The target is a DUF3558 domain-containing protein from Streptomyces. Its binding site lies across several β-strands and their adjoining loops, where a 76-residue helical minibinder was modelled.

Target sequence: MISDPELDGAGETRPAQPAARTEESPPRGREAAGAGARRPWLWALVGAALASAVWAGGLYALGDRLAAPQLSYRATENLCQDFEARALSRIAGDLHRYRPANRQSDHPAVRRAFCTLQNGESVSTLTVRAQVDLHRKTDPGPEFDVPSAWSPAEAGAGRTEEVRGLGERALLLVGPRDTSVELKVLHGGAVFTVQADGIGGEPNTPADTAALRAAMIEDGRALLAALKK

Starting binder: SLYEWKKERLIMKFYITLKTIWQTADDLGGIDEETKENFRGAIEDFKEDLKKEGIEMSEEEIEELFRRFMEEMAAR

Structure prediction before any mutation:
Amino acid sequence: MISDPELDGAGETRPAQPAARTEESPPRGREAAGAGARRPWLWALVGAALASAVWAGGLYALGDRLAAPQLSYRATENLCQDFEARALSRIAGDLHRYRPANRQSDHPAVRRAFCTLQNGESVSTLTVRAQVDLHRKTDPGPEFDVPSAWSPAEAGAGRTEEVRGLGERALLLVGPRDTSVELKVLHGGAVFTVQADGIGGEPNTPADTAALRAAMIEDGRALLAALKK
Amino acid sequence: SLYEWKKERLIMKFYITLKTIWQTADDLGGIDEETKENFRGAIEDFKEDLKKEGIEMSEEEIEELFRRFMEEMAAR
């Protein structure tokens, strides 16, 4: 049977010397270029090596900063204490009427804190939910614009506005009935979400949305300040 | 009527409260025992609000409101 053909190369290895047509029968005059042209490929290699090192170093440095988001905000054990909601309380009254619902979770990739407040009025109510996500591993920025399943904009043909001067980016989302408003704020690895669902006094009171929006922004700003390192 | 207006508003308040409990549970990855306690608390708070406003609603009606909520959430 076949003595395995892979040994064939062994029997003919010596002859490869002459077949190593490494003679330079070809290049004539190609190296006779000017001074710079005499060794242009050396300068190209040096340039490529230097450019590659600069690119690799730049990408490496940028990669490190992009791998872990920056967190300028502290974790909280009781978000309901840090979220005073003073402006919203002026509109709605005592937002601690029912027991404030404080929840939290701590995962290596993200710490989450939740607070739900509801005013003390039985038939004229505002329910406010605050959420703070501190991302430790994955930058939340690329997905910041994507409405959650619970966003007023996701639930219907709502409106979205940019809010300036609050974190790095801030969005105000208003539901189609103008009784649901969400403020979402991005700052590095931190995402703040304040949602307000209101049952106003009068039917057809769209003007209450303007006051609610202003209060959301004021209380959102205060929340960021309260948690700032 | 004022009675029906109050009843409708209390039902809407109840629904909003249930939604926030569900949303938080969804964000935490499921319904744990604390979530169940929060649902029970919301039902008790609703009953208290009904009593304070003089609105009559049977236990069966309240259970139906909660069941409809749970079905709506499961369909999302």

All structures were predicted, and every binding outcome was computed from them rather than measured. Each step mutated the incumbent, the best design up to that point.

## Step 1: E34K/E53R

Binder Glu34 formed a salt bridge with target Arg103, and Glu53 lay against target Ser122 and Val123. Reversing both charges was predicted to impair binding severely. No reliable complex emerged. Lys34 would probably repel Arg103, although Arg53 may also have contributed.

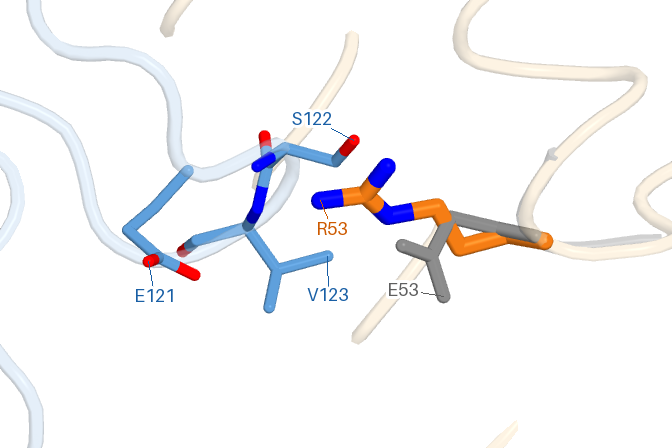
E53R overlaid on the incumbent's pose near Glu121, Ser122 and Val123, with the old side chain gray, the new one orange and target residues blue. Dashes in these pictures mark polar contacts in a single prediction; the text follows the consensus of the predictions, so the two can differ.

## Step 2: M12L/Q23M

Binder Met12 touched target Ile199, while Gln23 rested on target Arg129 and Trp150 and hydrogen-bonded to Gln195. The variant came out behind in the prediction. Both replacements kept the packing, but methionine could not supply the hydrogen bond, and binder Lys19 lost its salt bridge to target Asp197. These polar losses may explain the decline.

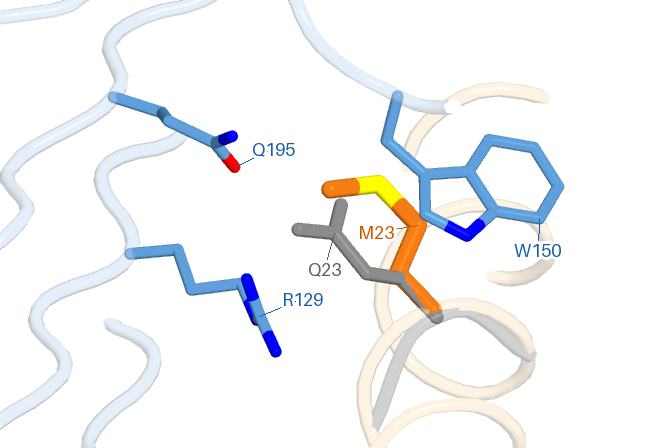
Q23M with target Arg129, Trp150 and Gln195.

## Step 3: L10F/D49M

Binder Leu10 sat against target Ser122 and Val123, and Asp49 hydrogen-bonded to target Tyr98. A much weaker binder was expected from these mutations. The model found no convincing placement. Phenylalanine may have crowded the loop, and methionine could not replace the aspartate's hydrogen bond.

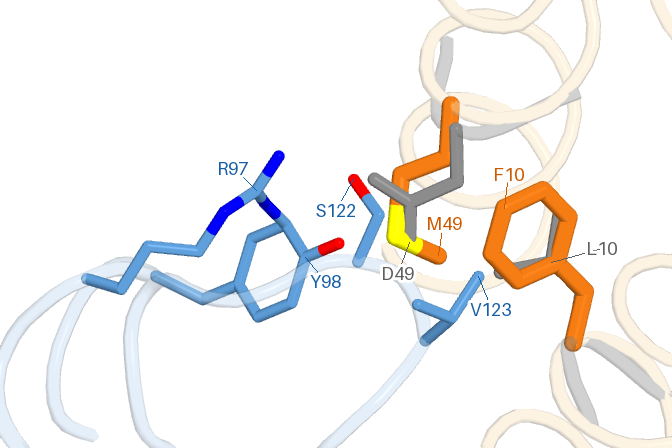
L10F/D49M overlaid on the incumbent's pose near target Arg97, Tyr98, Ser122 and Val123.

## Step 4: L10Y/D32S

Binder Leu10, beside target Ser122 and Val123, was mutated along with Asp32, a salt-bridge partner of target Arg103. Predicted binding fell sharply, leaving the binder's position uncertain. A second aromatic residue at position 10 suggested limited room there, but the lost charge at 32 was an equally plausible cause.

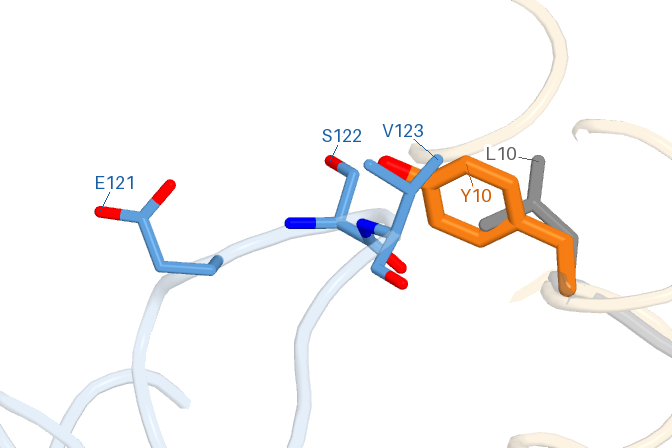
L10Y overlaid on the incumbent's pose near target Glu121, Ser122 and Val123.

## Step 5: R9Y/L28M

Binder Arg9 hydrogen-bonded to the target backbone at Val123, Ile199 and Gly200, while Leu28 contacted target Arg103 and Phe114. This pair came out far behind in the prediction, without a dependable bound structure. A rigid ring may have fitted poorly between the loops, though the methionine's effect could not be separated.

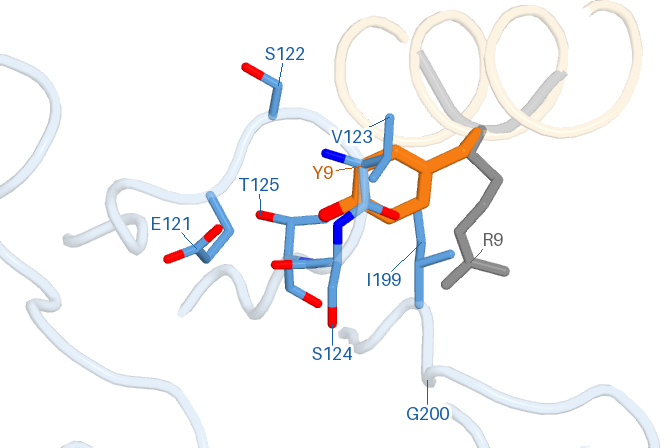
R9Y overlaid on the incumbent's pose near target Glu121 to Thr125, Ile199 and Gly200.

## Step 6: Q23W/E34Y

Binder Gln23 contacted target Arg129, Trp150 and Gln195, and Glu34 paired with target Arg103. The two aromatic replacements were predicted to impair binding greatly. The resulting interface was too uncertain to interpret. Added bulk and the removal of two polar interactions were possible reasons.

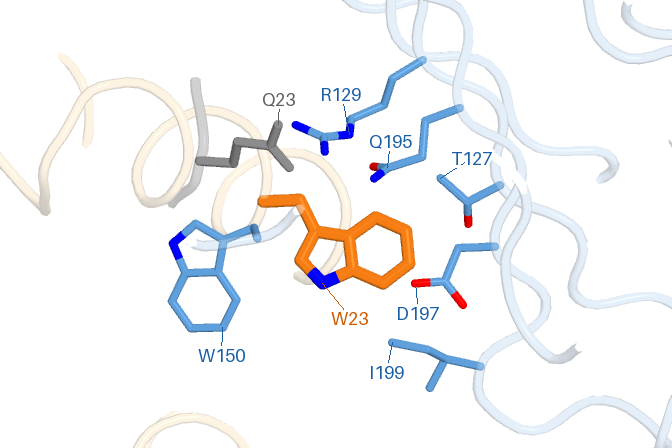
Q23W with target Thr127, Arg129, Trp150, Gln195, Asp197 and Ile199.

## Step 7: M12Q/E37R

Binder Met12 lay on target Ile199, whereas Glu37 had no consistent target partner. The variant was expected to be a stronger binder and became the incumbent. Gln12 only grazed Ile199, and Arg37 made no lasting contact. Binder Leu28 gained target Ser105, while contacts with target Tyr98 and a hydrogen bond to the Val123 backbone disappeared. These changes did not explain the gain.

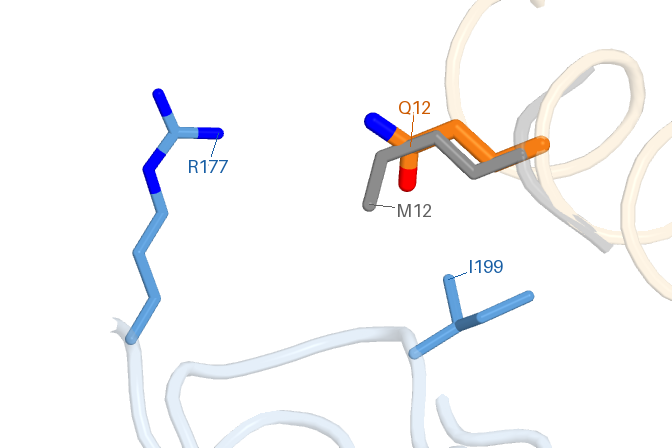
M12Q with target Arg177 and Ile199.

## Step 8: Q12A/K19R

Binder Gln12 brushed target Ile199, and Lys19 leaned on target Trp150 while pairing with Asp197. Predicted binding was essentially unchanged, so the incumbent stayed. Ala12 packed against Ile199, and Arg19 reproduced both lysine interactions, suggesting that either long, basic side chain suited this spot.

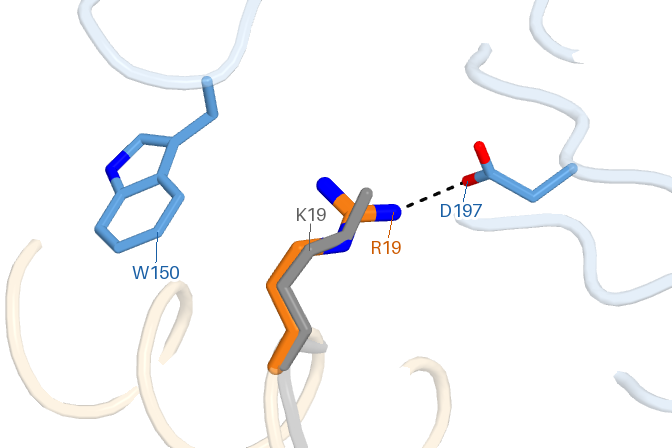
K19R with target Trp150 and Asp197.

## Step 9: K19R/T20V

Binder Lys19 engaged target Trp150 and Asp197, while Thr20 made only glancing contact with target Thr116, Thr127 and Arg129. The mutations were predicted to improve binding, and both were carried forward. Arg19 preserved its partners, Val20 packed against Arg129, and binder Lys13 and Asp49 gained contact with target Ser122. Exchanging threonine's hydroxyl for a methyl group plausibly improved nonpolar packing. Step 8 pointed toward valine as the contributor, but neither mutation was tested alone.

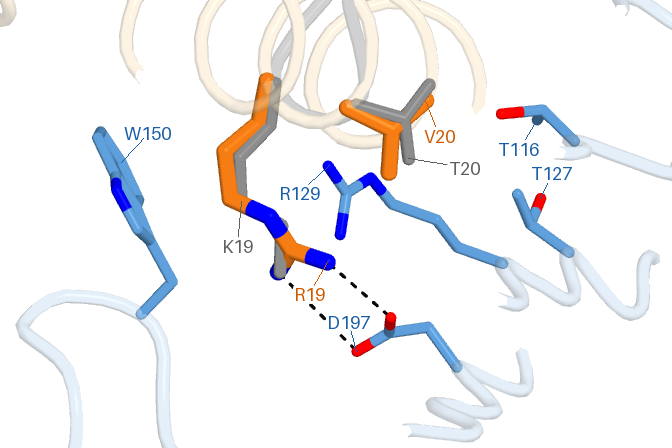
K19R/T20V with target Thr116, Thr127, Arg129, Trp150 and Asp197.

## Step 10: Q12M/E53K

In the new incumbent, binder Gln12 touched target Ile199, and Glu53 hydrogen-bonded to target Ser122 while lying against it and Val123. The prediction put this variant far behind and offered no credible binding arrangement. Because the starting design had accommodated Met12, Lys53 was the likelier cause, perhaps because it could not accept the serine's hydrogen bond.

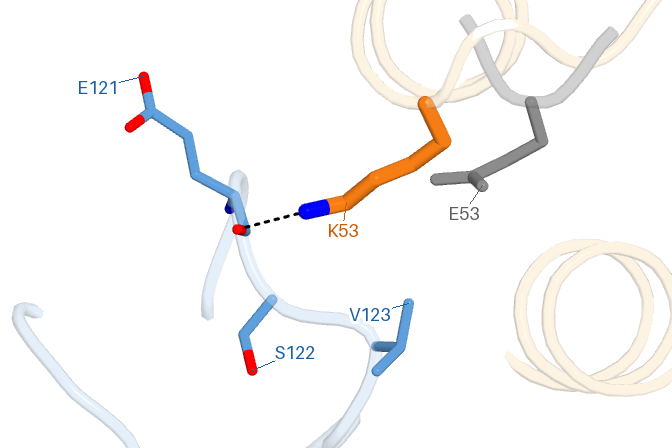
E53K with target Glu121, Ser122 and Val123.

## Step 11: R9K/E53D

Binder Arg9 and Glu53 both rested on target Val123, with Glu53 also bonding to Ser122. Although both charges were conserved, a weaker binder was expected. Lys9 contacted Ile199 instead, and Asp53 kept the hydrogen bond but lost the packing. Binder Lys6, Lys13 and Asp49 also lost contacts with this loop, suggesting that side-chain reach mattered alongside charge.

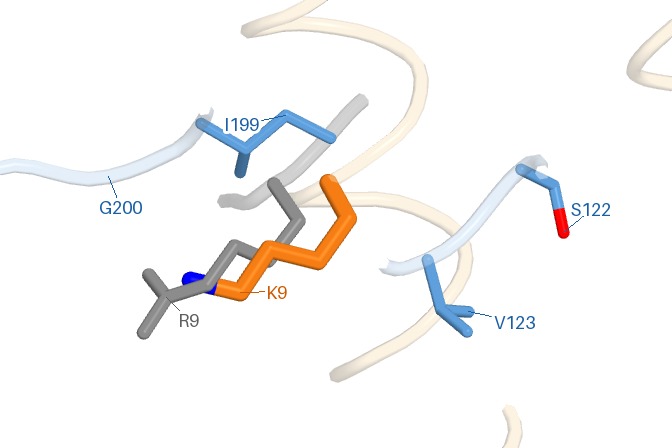
R9K with target Ser122, Val123, Ile199 and Gly200.

## Step 12: W5I/D32W

Binder Trp5 covered target Val123, and Asp32 paired with target Arg103. Predicted binding was heavily impaired, and no well-defined complex was obtained. Isoleucine offered less packing surface and tryptophan removed a salt bridge, so either end of the interface could have been disrupted.

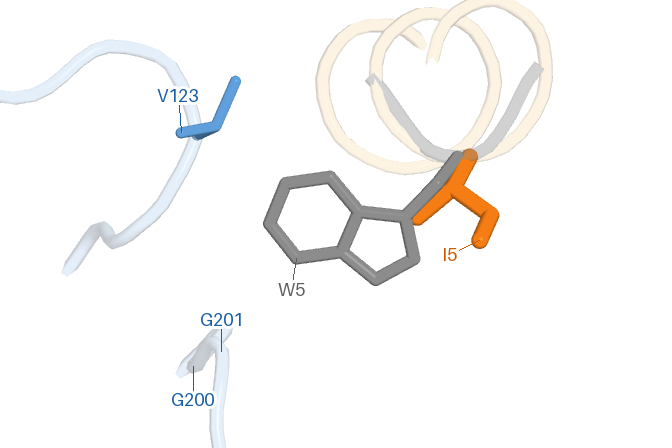
W5I overlaid on the incumbent's pose near target Val123, Gly200 and Gly201.

## Step 13: Q12E/D32E

Binder Gln12 adjoined target Ile199, while Asp32 formed its salt bridge with target Arg103. These modest substitutions came out far behind in the prediction. No trustworthy contacts were available to show why. Glu12 may have placed an unfavorable charge against the nonpolar isoleucine, or the longer Glu32 may have misaligned the salt bridge.

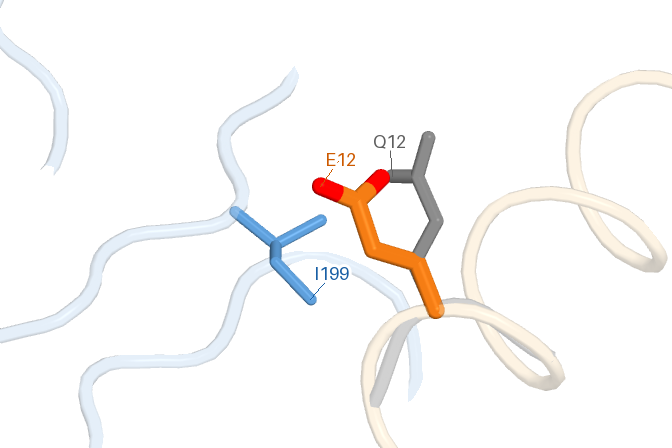
Q12E overlaid on the incumbent's pose near target Ile199.

## Step 14: T17S/R76V

Binder Thr17 hydrogen-bonded to target Gln118, and the terminal Arg76 bonded to the backbone of target Ala149 and lay against Trp150. The variant was expected to be a far weaker binder. Ser17 retained its hydrogen bond, but Val76 made no persistent contact, and binder Lys13 and Asp49 left target Ser122. Losing the arginine's hold on the Trp150 loop was the more evident explanation, though it was not isolated.

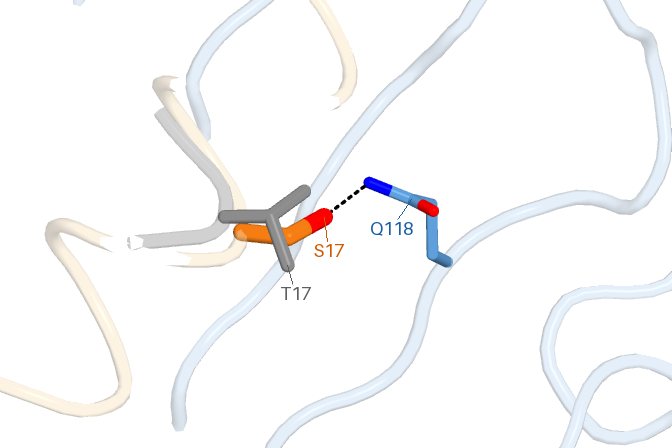
T17S with target Gln118.

## Step 15: R9Q/D27A

Binder Arg9 contacted target Val123, while Asp27 touched target Phe114 and formed a salt bridge with Arg129. The prediction was about level with the incumbent, which was retained. Gln9 packed against both Val123 and Ile199, and Ala27 kept the Phe114 contact without the salt bridge. Both charges appeared dispensable, unless a gain at one position offset a loss at the other.

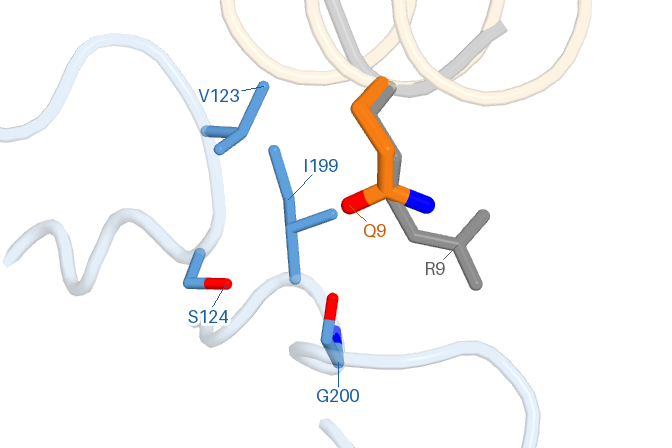
R9Q with target Val123, Ser124, Ile199 and Gly200.

## The best design and the target's preferences

The best design, from step 9, carried M12Q/K19R/T20V/E37R. It had a confidently modelled interface and was predicted to bind far better than the start.

Final binder: SLYEWKKERLIQKFYITLRVIWQTADDLGGIDEETKRNFRGAIEDFKEDLKKEGIEMSEEEIEELFRRFMEEMAAR

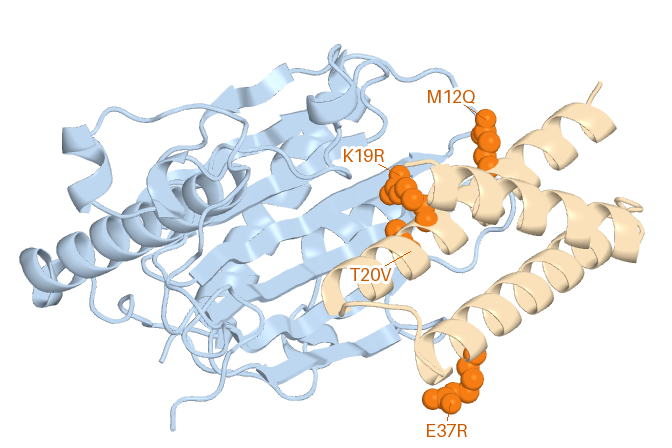
The final complex, with the target pale blue, the binder pale orange and side chains differing from the start as orange spheres.

The predictions favored a first helix with closely fitting side chains: Trp5 and Leu10 at target Val123, Val20 at Arg129, and a polar Gln23 reaching Gln195. Around target Trp150, they favored lysine or arginine at binder position 19, paired with Asp197, and Arg76 at the terminus. Binder Asp32 and Glu34 complemented target Arg103, while Glu53 supplied both reach and a hydrogen bond at Ser122.

Binder position 12 accepted glutamine or alanine, and Gln9 with Ala27 was tolerated. Because all mutations came in pairs, individual assignments remained tentative, but the predictions argued against aromatics at 9, 10 or 23, an acid at 12, a basic residue at 53, and removal of the acids facing target Arg103.